A nanobody against a DUF3168 domain-containing protein

The site on this DUF3168 domain-containing protein from Cyclobacteriaceae posed an awkward chemical problem. Its helices and neighbouring strand were crowded with carboxylates, with aliphatic side chains lying among them, so a binder had to cover nonpolar surface without stranding charges. All structures here were modelled, and every verdict on binding is a prediction drawn from scoring the modelled interface, not a measurement.

Target sequence: MSIEEIIYNVLSESEDLKSIFGDNIHPLTSKKQKLPALMYTIFLTDVNHSKNSKSIMDIYTLRLHIFSEDYKEVIDAVDIIKELLDYKELVDDDNNILIDLIRFISYTDEYEEKPELFNRSIDFSIHKVN

Starting nanobody: QVQLQESGGGLVQAGGSLRLSCAASGTTESLSYAGWYRQAPGKERELVASIYSTGRTNYADSVKGRFTISRDNAKNTVYLQMNSLKPEDTAVYYCAVELRSRTIRLHPRLYWGQGTQVTVSS

Predicted starting complex, target first:
Amino acid sequence: MSIEEIIYNVLSESEDLKSIFGDNIHPLTSKKQKLPALMYTIFLTDVNHSKNSKSIMDIYTLRLHIFSEDYKEVIDAVDIIKELLDYKELVDDDNNILIDLIRFISYTDEYEEKPELFNRSIDFSIHKVN
Amino acid sequence: QVQLQESGGGLVQAGGSLRLSCAASGTTESLSYAGWYRQAPGKERELVASIYSTGRTNYADSVKGRFTISRDNAKNTVYLQMNSLKPEDTAVYYCAVELRSRTIRLHPRLYWGQGTQVTVSS
């Protein structure tokens, strides 16, 4: 199961996130979206190898983008996302570890050309042992 | 093992009030989402009221202004205050919760109570 599938399932099945975004939770896209929207990107940032094998551990960055016309929604969404993901392990239905650790890194507000749109990015590291 | 204990159901005359409680036990984790659902004989289960981790609430149109969902985080307990009860509110009421856990499940688990009967007589 890919890291992208795992993250999509966790985000899209959260009742707290659905209360803000509904089903508008998906990978980052250039297509026009209803607001509010939660979009994300995942990229591999580090790979640790043993001398005699493939990668032992991969480190990804998960970047979530929160788009809303309501600043309160942005603040609430950040709090929900941190509570959902920070310092967590992730398991499948059989209790096998899929992600060893998710850890909050930082967030930033982005400059807006249109004053009615708030955009905040929040970053997590994801540690996955292979 | 996580268990939900619902209480406060029973028989009441129309216009009366009941307060349902749902206490989560078998865990040290706090509640994130909680909802009250009901199922009348021959009908599908429906959401009655929900409370989210932000404190936001949502109500079915049929109960707005009459029912209030609340929670006590220190006791891991969710309440449904039901006022101005009508015969059509007669159903088995279920609570369902999500818990904040150090371990995220690939498919988040909604824990369900066994249900408590509410009967409103005319």
């Amino acid at each position: 199961m890919s890291i992208e599938e795992i993250i999509y399932n966790v985000l899209s099945e959260s009742e707290d996130l659905k209360s803000i975004f509904g089903d508008n939770i998906h990978p980052l896209t250039s297509k026009k979206q209803k607001l509010p929207a939660l979009m994300y990107t995942i990229f591999l940032t580090d790979v640790n190898h043993s001398k005699n094998s493939k990668s032992i551990m991969d480190i990804y960055t998960l970047r979530l983008h929160i788009f809303s016309e309501d600043y309160k929604e942005v603040i609430d969404a950040v709090d929900i996302i941190k509570e959902l993901l920070d310092y967590k392990e992730l398991v499948d239905d059989d209790n096998n570890i899929l992600i060893d650790l998710i850890r909050f890194i930082s967030y930033t507000d982005e400059y807006e050309e249109k004053p009615e749109l708030f955009n905040r990015s929040i970053d997590f590291s994801i540690h996955k042992v292979n | 093992q996580v268990q939900l204990q619902e209480s406060g159901g029973g028989l009441v005359q129309a216009g009366g009030s009941l307060r349902l409680s749902c206490a989560a036990s078998g865990t040290t984790e706090s509640l994130s989402y909680a909802g009250w659902y009901r199922q009348a004989p021959g009908k599908e289960r429906e959401l009655v009221a929900s409370i989210y981790s932000t404190g936001r609430t949502n109500y079915a149109d049929s109960v707005k202004g009459r029912f209030t969902i609340s929670r006590d985080n220190a006791k891991n307990t969710v309440y449904l205050q039901m006022n101005s009860l009508k015969p059509e509110d007669t159903a088995v009421y279920y609570c369902a919760v999500e818990l904040r856990s150090r371990t995220i499940r690939l498919h988040p688990r909604l824990y369900w109570g066994q249900g408590t009967q509410v009967t409103v007589s005319s």

Residues are numbered sequentially along each chain, not by an antibody scheme. A script chose the mutations, and each round was compared with the parent sequence, the best design up to that point.

1. The first round combined Y33->F in CDR1 with E98->Y in CDR3, where both original residues lay against target E15. The predicted effect was neutral, and the parent sequence was retained. Both new rings still rested on E15, although binder L106 lost contact with target I6. The hydroxyl of Y33 seemed dispensable, at least in this pairing.

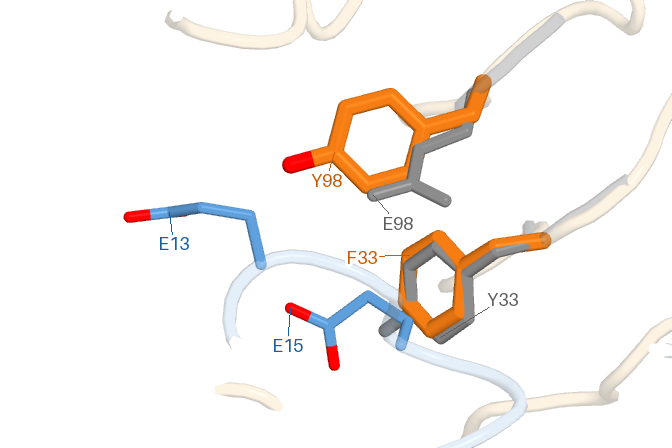
Y33->F and E98->Y beside target E13 and E15, with old side chains in gray, new ones in orange and target residues in blue. Throughout, dashed lines are the polar contacts of just the one model drawn; the description keeps to bonds found in a majority of the models.

2. Y33->N came next, together with L106->R. Binder Y33 had touched target E15, while L106 had nestled among target M1, I6, N9, D92 and L98, its backbone hydrogen-bonded to that of V91. The modelled interaction got weaker, and the pair was dropped. N33 only grazed E15 and D16, and R106 kept just M1 and the backbone bond. A guanidinium probably suited this partly hydrophobic patch poorly, though losing the ring at 33 may also have mattered.

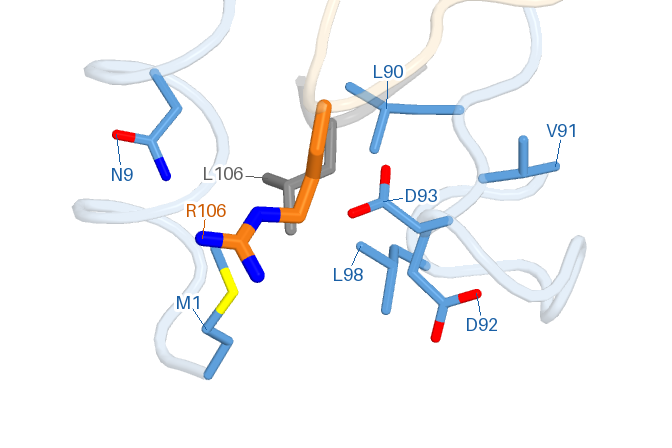
L106->R among target M1, N9, L90, V91, D92, D93 and L98.

3. R102->I and I104->Y altered the stretch of CDR3 that paired with the target strand. Binder R102 had bonded backbone to backbone with target E89. I104 had done so with E89 and V91, while its side chain sat among V10, L85, K88 and L90. This variant ranked far worse and was discarded. It could not be placed on the target with confidence, so there were no new contacts to interpret. One plausible explanation was that tyrosine overfilled the space occupied by isoleucine.

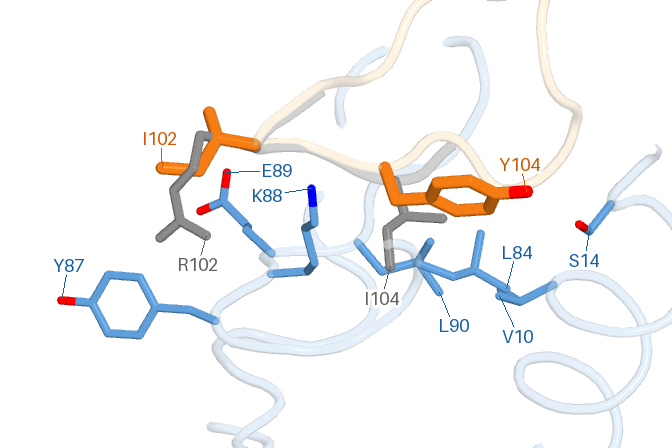
I104->Y and R102->I, with target V10, S14, L84, Y87, K88, E89 and L90.

4. Y52->L in CDR2 was paired with L106->Y. Binder Y52 had leaned on target E15, D16 and S19, and L106 on the patch around target M1, I6 and L98. The variant was superior by the score and became the parent sequence. L52 exchanged E15 for the nonpolar I20. Y106 covered M1, N9 and L98, kept the V91 bond and added a hydrogen bond from its backbone to N9. Binder R56 also gained a salt bridge to target E73, and binder N58 a hydrogen bond to target S19. Better fit at either site could have explained the gain.

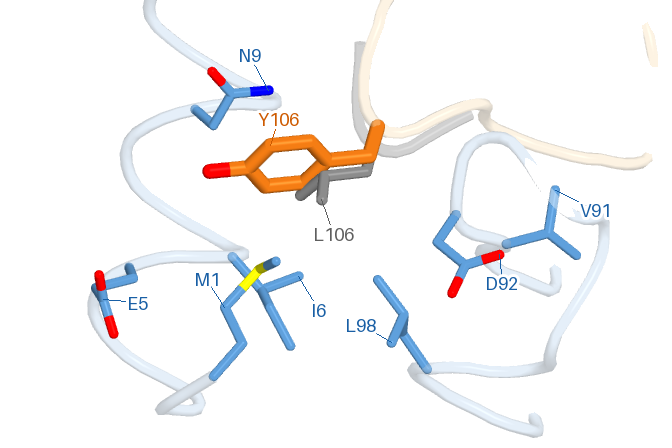
L106->Y among target M1, E5, I6, N9, V91, D92 and L98.

5. This round introduced R56->H and I104->K. Binder R56 had touched target I20 and formed salt bridges with E73 and D76, and I104 had occupied the hollow by target V10, L85 and L90. The predicted effect was negative, so neither was kept. H56 touched D76 and I80 but made no salt bridge. K104 preserved the backbone pairing, yet its side chain met only L84 and L90, and binder L52 and N58 lost target S19. Removing charge from an acidic patch and adding it to a greasy one were both likely costs.

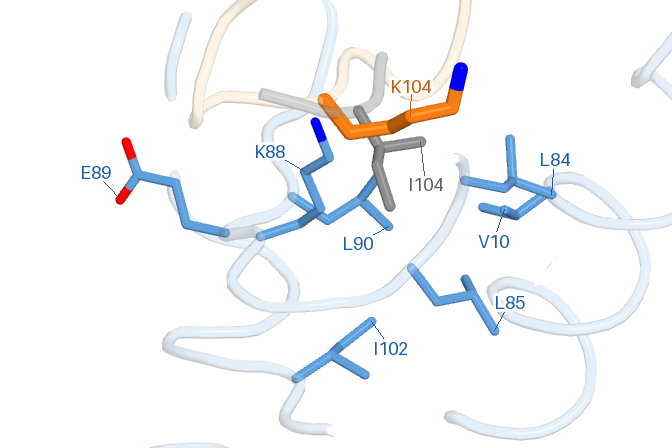
I104->K near target V10, L84, L85, K88, E89, L90 and I102.

6. R100->K and S101->N changed adjacent CDR3 residues. Binder R100 had formed a salt bridge with target E83, and the backbone of S101 a hydrogen bond to target K88. The pair was predicted to be deleterious and was set aside. K100 still touched E83 but no longer formed the bridge, while N101 kept the K88 bond. Lysine perhaps lacked the reach and geometry of arginine, although the bulkier residue at 101 could have contributed.

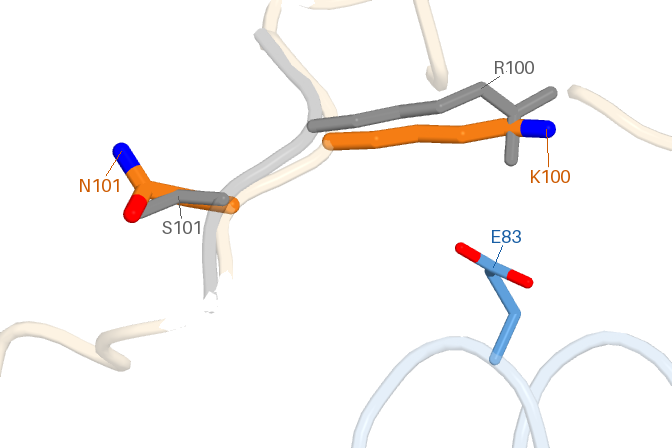
R100->K and S101->N, with target E83.

7. E98->Q was tried with S101->G. Binder E98 had pressed against target E15, putting two negative charges close together, and S101 had bonded to target K88 through its backbone. The modelled interaction got stronger, and both mutations entered the parent sequence. Q98 stayed against E15 and hydrogen-bonded to the backbone of target E13 and E15. G101 retained the K88 bond, while binder N58 lost its bond to target S19. The amide probably replaced repulsion with useful hydrogen bonding, and glycine may have eased the loop's conformation.

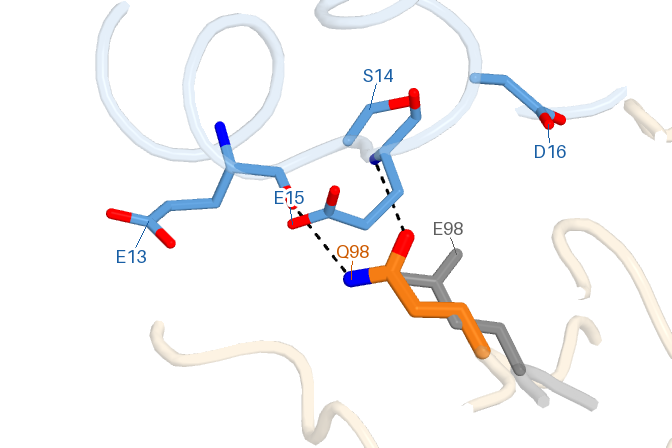
E98->Q beside target E13, S14, E15 and D16.

8. L52->K and G101->Y followed. Binder L52 had contacted target D16, S19 and I20, and G101 had supplied the backbone bond to target K88. The predicted effect was strongly negative, and the parent sequence stood. The model offered no reliable binding arrangement. Lysine beside the nonpolar I20, or a large ring where there had been no side chain, might each have been responsible.

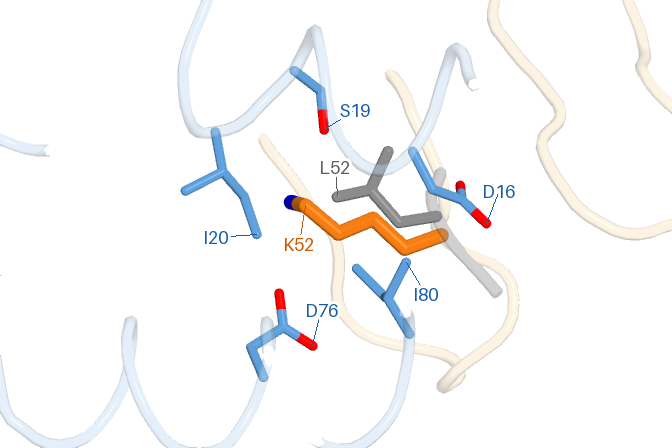
L52->K, with target D16, S19, I20, D76 and I80.

9. Y33->Q was combined with H107->R. Binder Y33 had rested on target E15, and H107 had touched and hydrogen-bonded to target D93. The result was far inferior by the score and was rejected. R107 formed a salt bridge with D93 and Q33 still touched E15, but in CDR2, L52 lost target S19 and I20, and T54 lost target D76. The ring at 33 may have helped seat CDR2. Whatever the cause, a new salt bridge did not rescue the design.

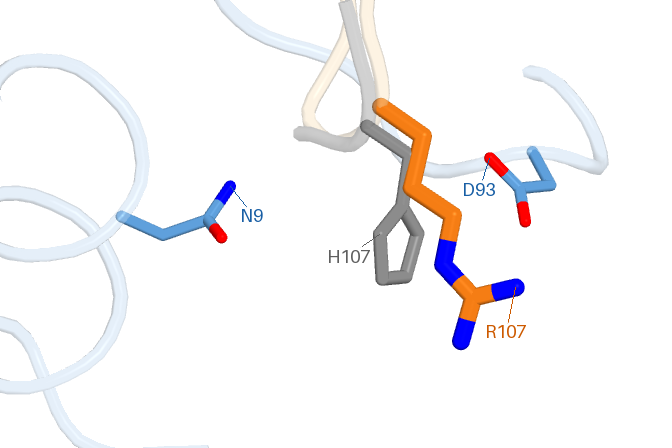
H107->R near target N9 and D93.

10. The mutations here were L52->V and L110->F. Binder L52 had spanned target D16, S19 and I20, and L110 had lain against target E15. The variant ranked worse and went no further. F110 still met E15, but V52 reached only D16. Binder T54 lost target D76, while R56 picked up I20. Valine was probably too short to do the work of leucine.

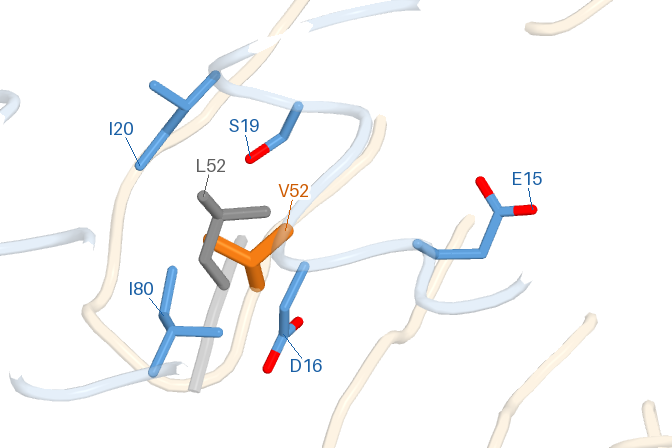
L52->V, with target E15, D16, S19, I20 and I80.

11. S53->V and T54->V replaced neighbouring hydroxyl-bearing residues in CDR2. Binder S53 had hydrogen-bonded to target D16 through both side chain and backbone, and T54 had touched target D76 and I80. The pair was predicted to be beneficial and was carried forward. V53 kept the backbone bond and lay against D16, I80 and E83, while V54 covered D76, D79 and I80. Binder Y33 gained a backbone hydrogen bond to D16, and R56 touched target I20. Covering I80 and the aliphatic stems of the nearby acids apparently outweighed the lost serine bond.

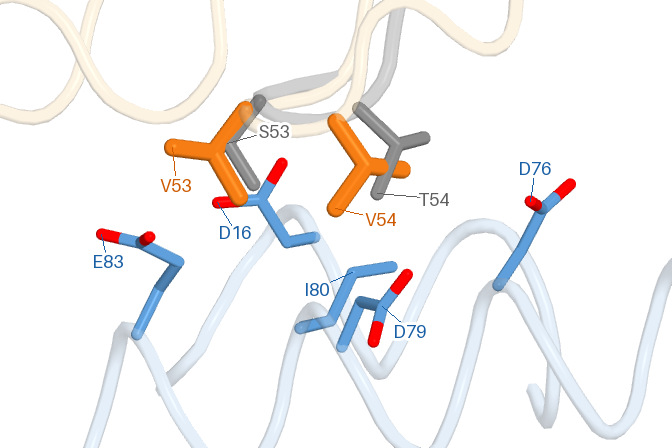
S53->V and T54->V against target D16, D76, D79, I80 and E83.

12. R100->P and T103->A returned to CDR3. Binder R100 had bridged to target E83, and T103 had touched target E89 and V91, hydrogen-bonding to the former. The modelled interaction weakened, leaving the parent sequence in place. P100 merely brushed target K88, and A103 kept its neighbours without the hydrogen bond. The backbone bonds from binder R102 to E89 and from Y33 to target D16 also disappeared. Losing the E83 bridge again was a likely cost, and proline may have distorted the strand pairing.

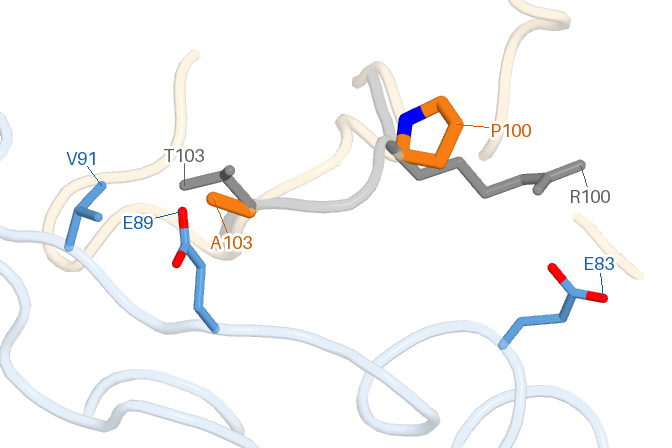
T103->A and R100->P, with target E83, E89 and V91.

13. R102->H was paired with P108->Y. Binder R102 had bonded to the backbone of target E89, and P108 had sat on target E13. The ranking was essentially unchanged, so the parent sequence stayed. H102 kept the backbone pairing, touched target K88 and E89, and hydrogen-bonded to the backbone of Y87. Y108 bonded to E13 through its backbone and also reached target S14 and L84. Binder Y33 lost its bond to target D16, and Y106 bonded differently to target N9. The added contacts did not translate into a predicted gain.

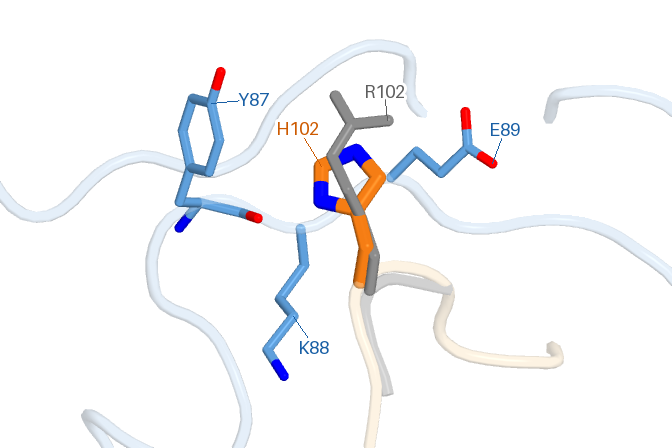
R102->H beside target Y87, K88 and E89.

14. Y33->R was tested with G101->A. Binder Y33 had covered target E15 and D16, with a backbone bond to D16, and G101 had bonded to target K88. The design ranked much worse and was not adopted. A101 kept its bond, but R33 touched only E15, binder L52 lost target S19 and I20, and V53 lost its backbone bond to D16. New contacts elsewhere, including a salt bridge from binder R102 to target E89, did not compensate. The loosening of CDR2 resembled that seen with Q33, again implicating the missing ring, though alanine could not be excluded.

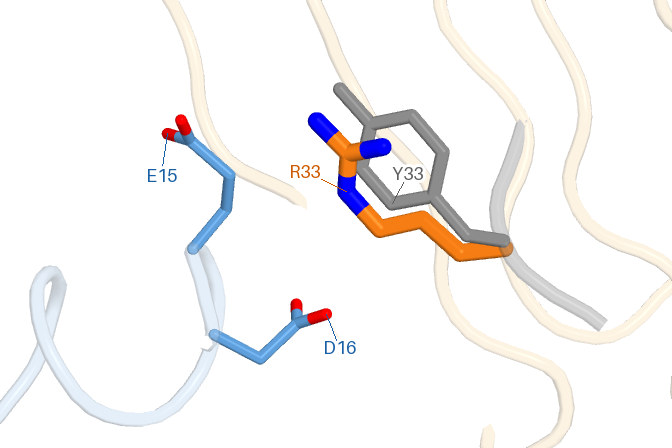
Y33->R near target E15 and D16, with the old binder superimposed on the new pose.

15. R102->N and T103->H both lay along the target strand. Binder R102 had paired with the backbone of target E89, and T103 had hydrogen-bonded to E89 and touched V91. The pair was predicted to be neutral, and the parent sequence was kept. N102 only skimmed target Y87, K88 and E89, while H103 lay on E89 and V91 without the hydrogen bond. Neither lost bond appeared essential, perhaps because the pairing at binder 104 and 106 held the loop.

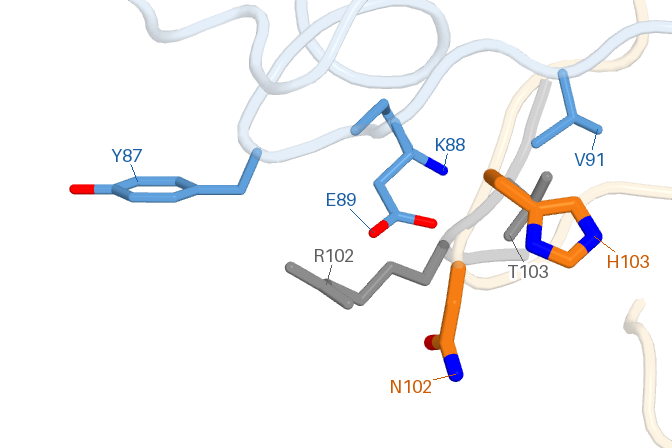
R102->N and T103->H, with target Y87, K88, E89 and V91.

The best design came from round 11 and carried Y52->L, S53->V, T54->V, E98->Q, S101->G and L106->Y. It ranked far better than the start, and its interface was predicted with confidence.

Final nanobody: QVQLQESGGGLVQAGGSLRLSCAASGTTESLSYAGWYRQAPGKERELVASILVVGRTNYADSVKGRFTISRDNAKNTVYLQMNSLKPEDTAVYYCAVQLRGRTIRYHPRLYWGQGTQVTVSS

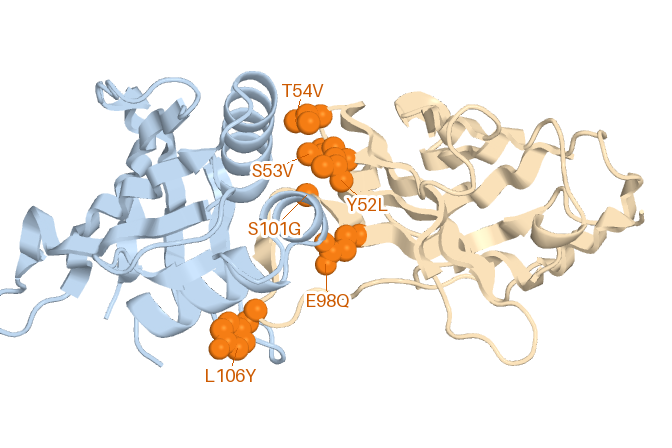
The final complex, with the target in pale blue, the binder in pale orange and side chains that differ from the start as orange spheres.

Because mutations always came in pairs, individual preferences remained inferences. The predictions favored a CDR3 paired with the backbone of target E89 and V91, with binder I104 filling the hydrophobic hollow and tyrosine or leucine at 106 covering target M1 and L98. In CDR2 they favored leucine at 52, long enough to reach target I20, and valines at 53 and 54 over target I80. Around the acids, they favored binder R56 facing target E73 and D76, R100 facing E83, and a neutral amide at 98 beside E15. An aromatic ring at 33 and glycine at 101 completed the preferred pattern, while 102, 103 and 108 tolerated some variation. The changes to avoid, by these predictions, were positive charge at binder 52, 104 or 106, bulk at 101 or 104, and loss of the ring at 33 or the arginines at 56 and 100. Acidic as the site was, no variant that introduced a new positive charge ranked better.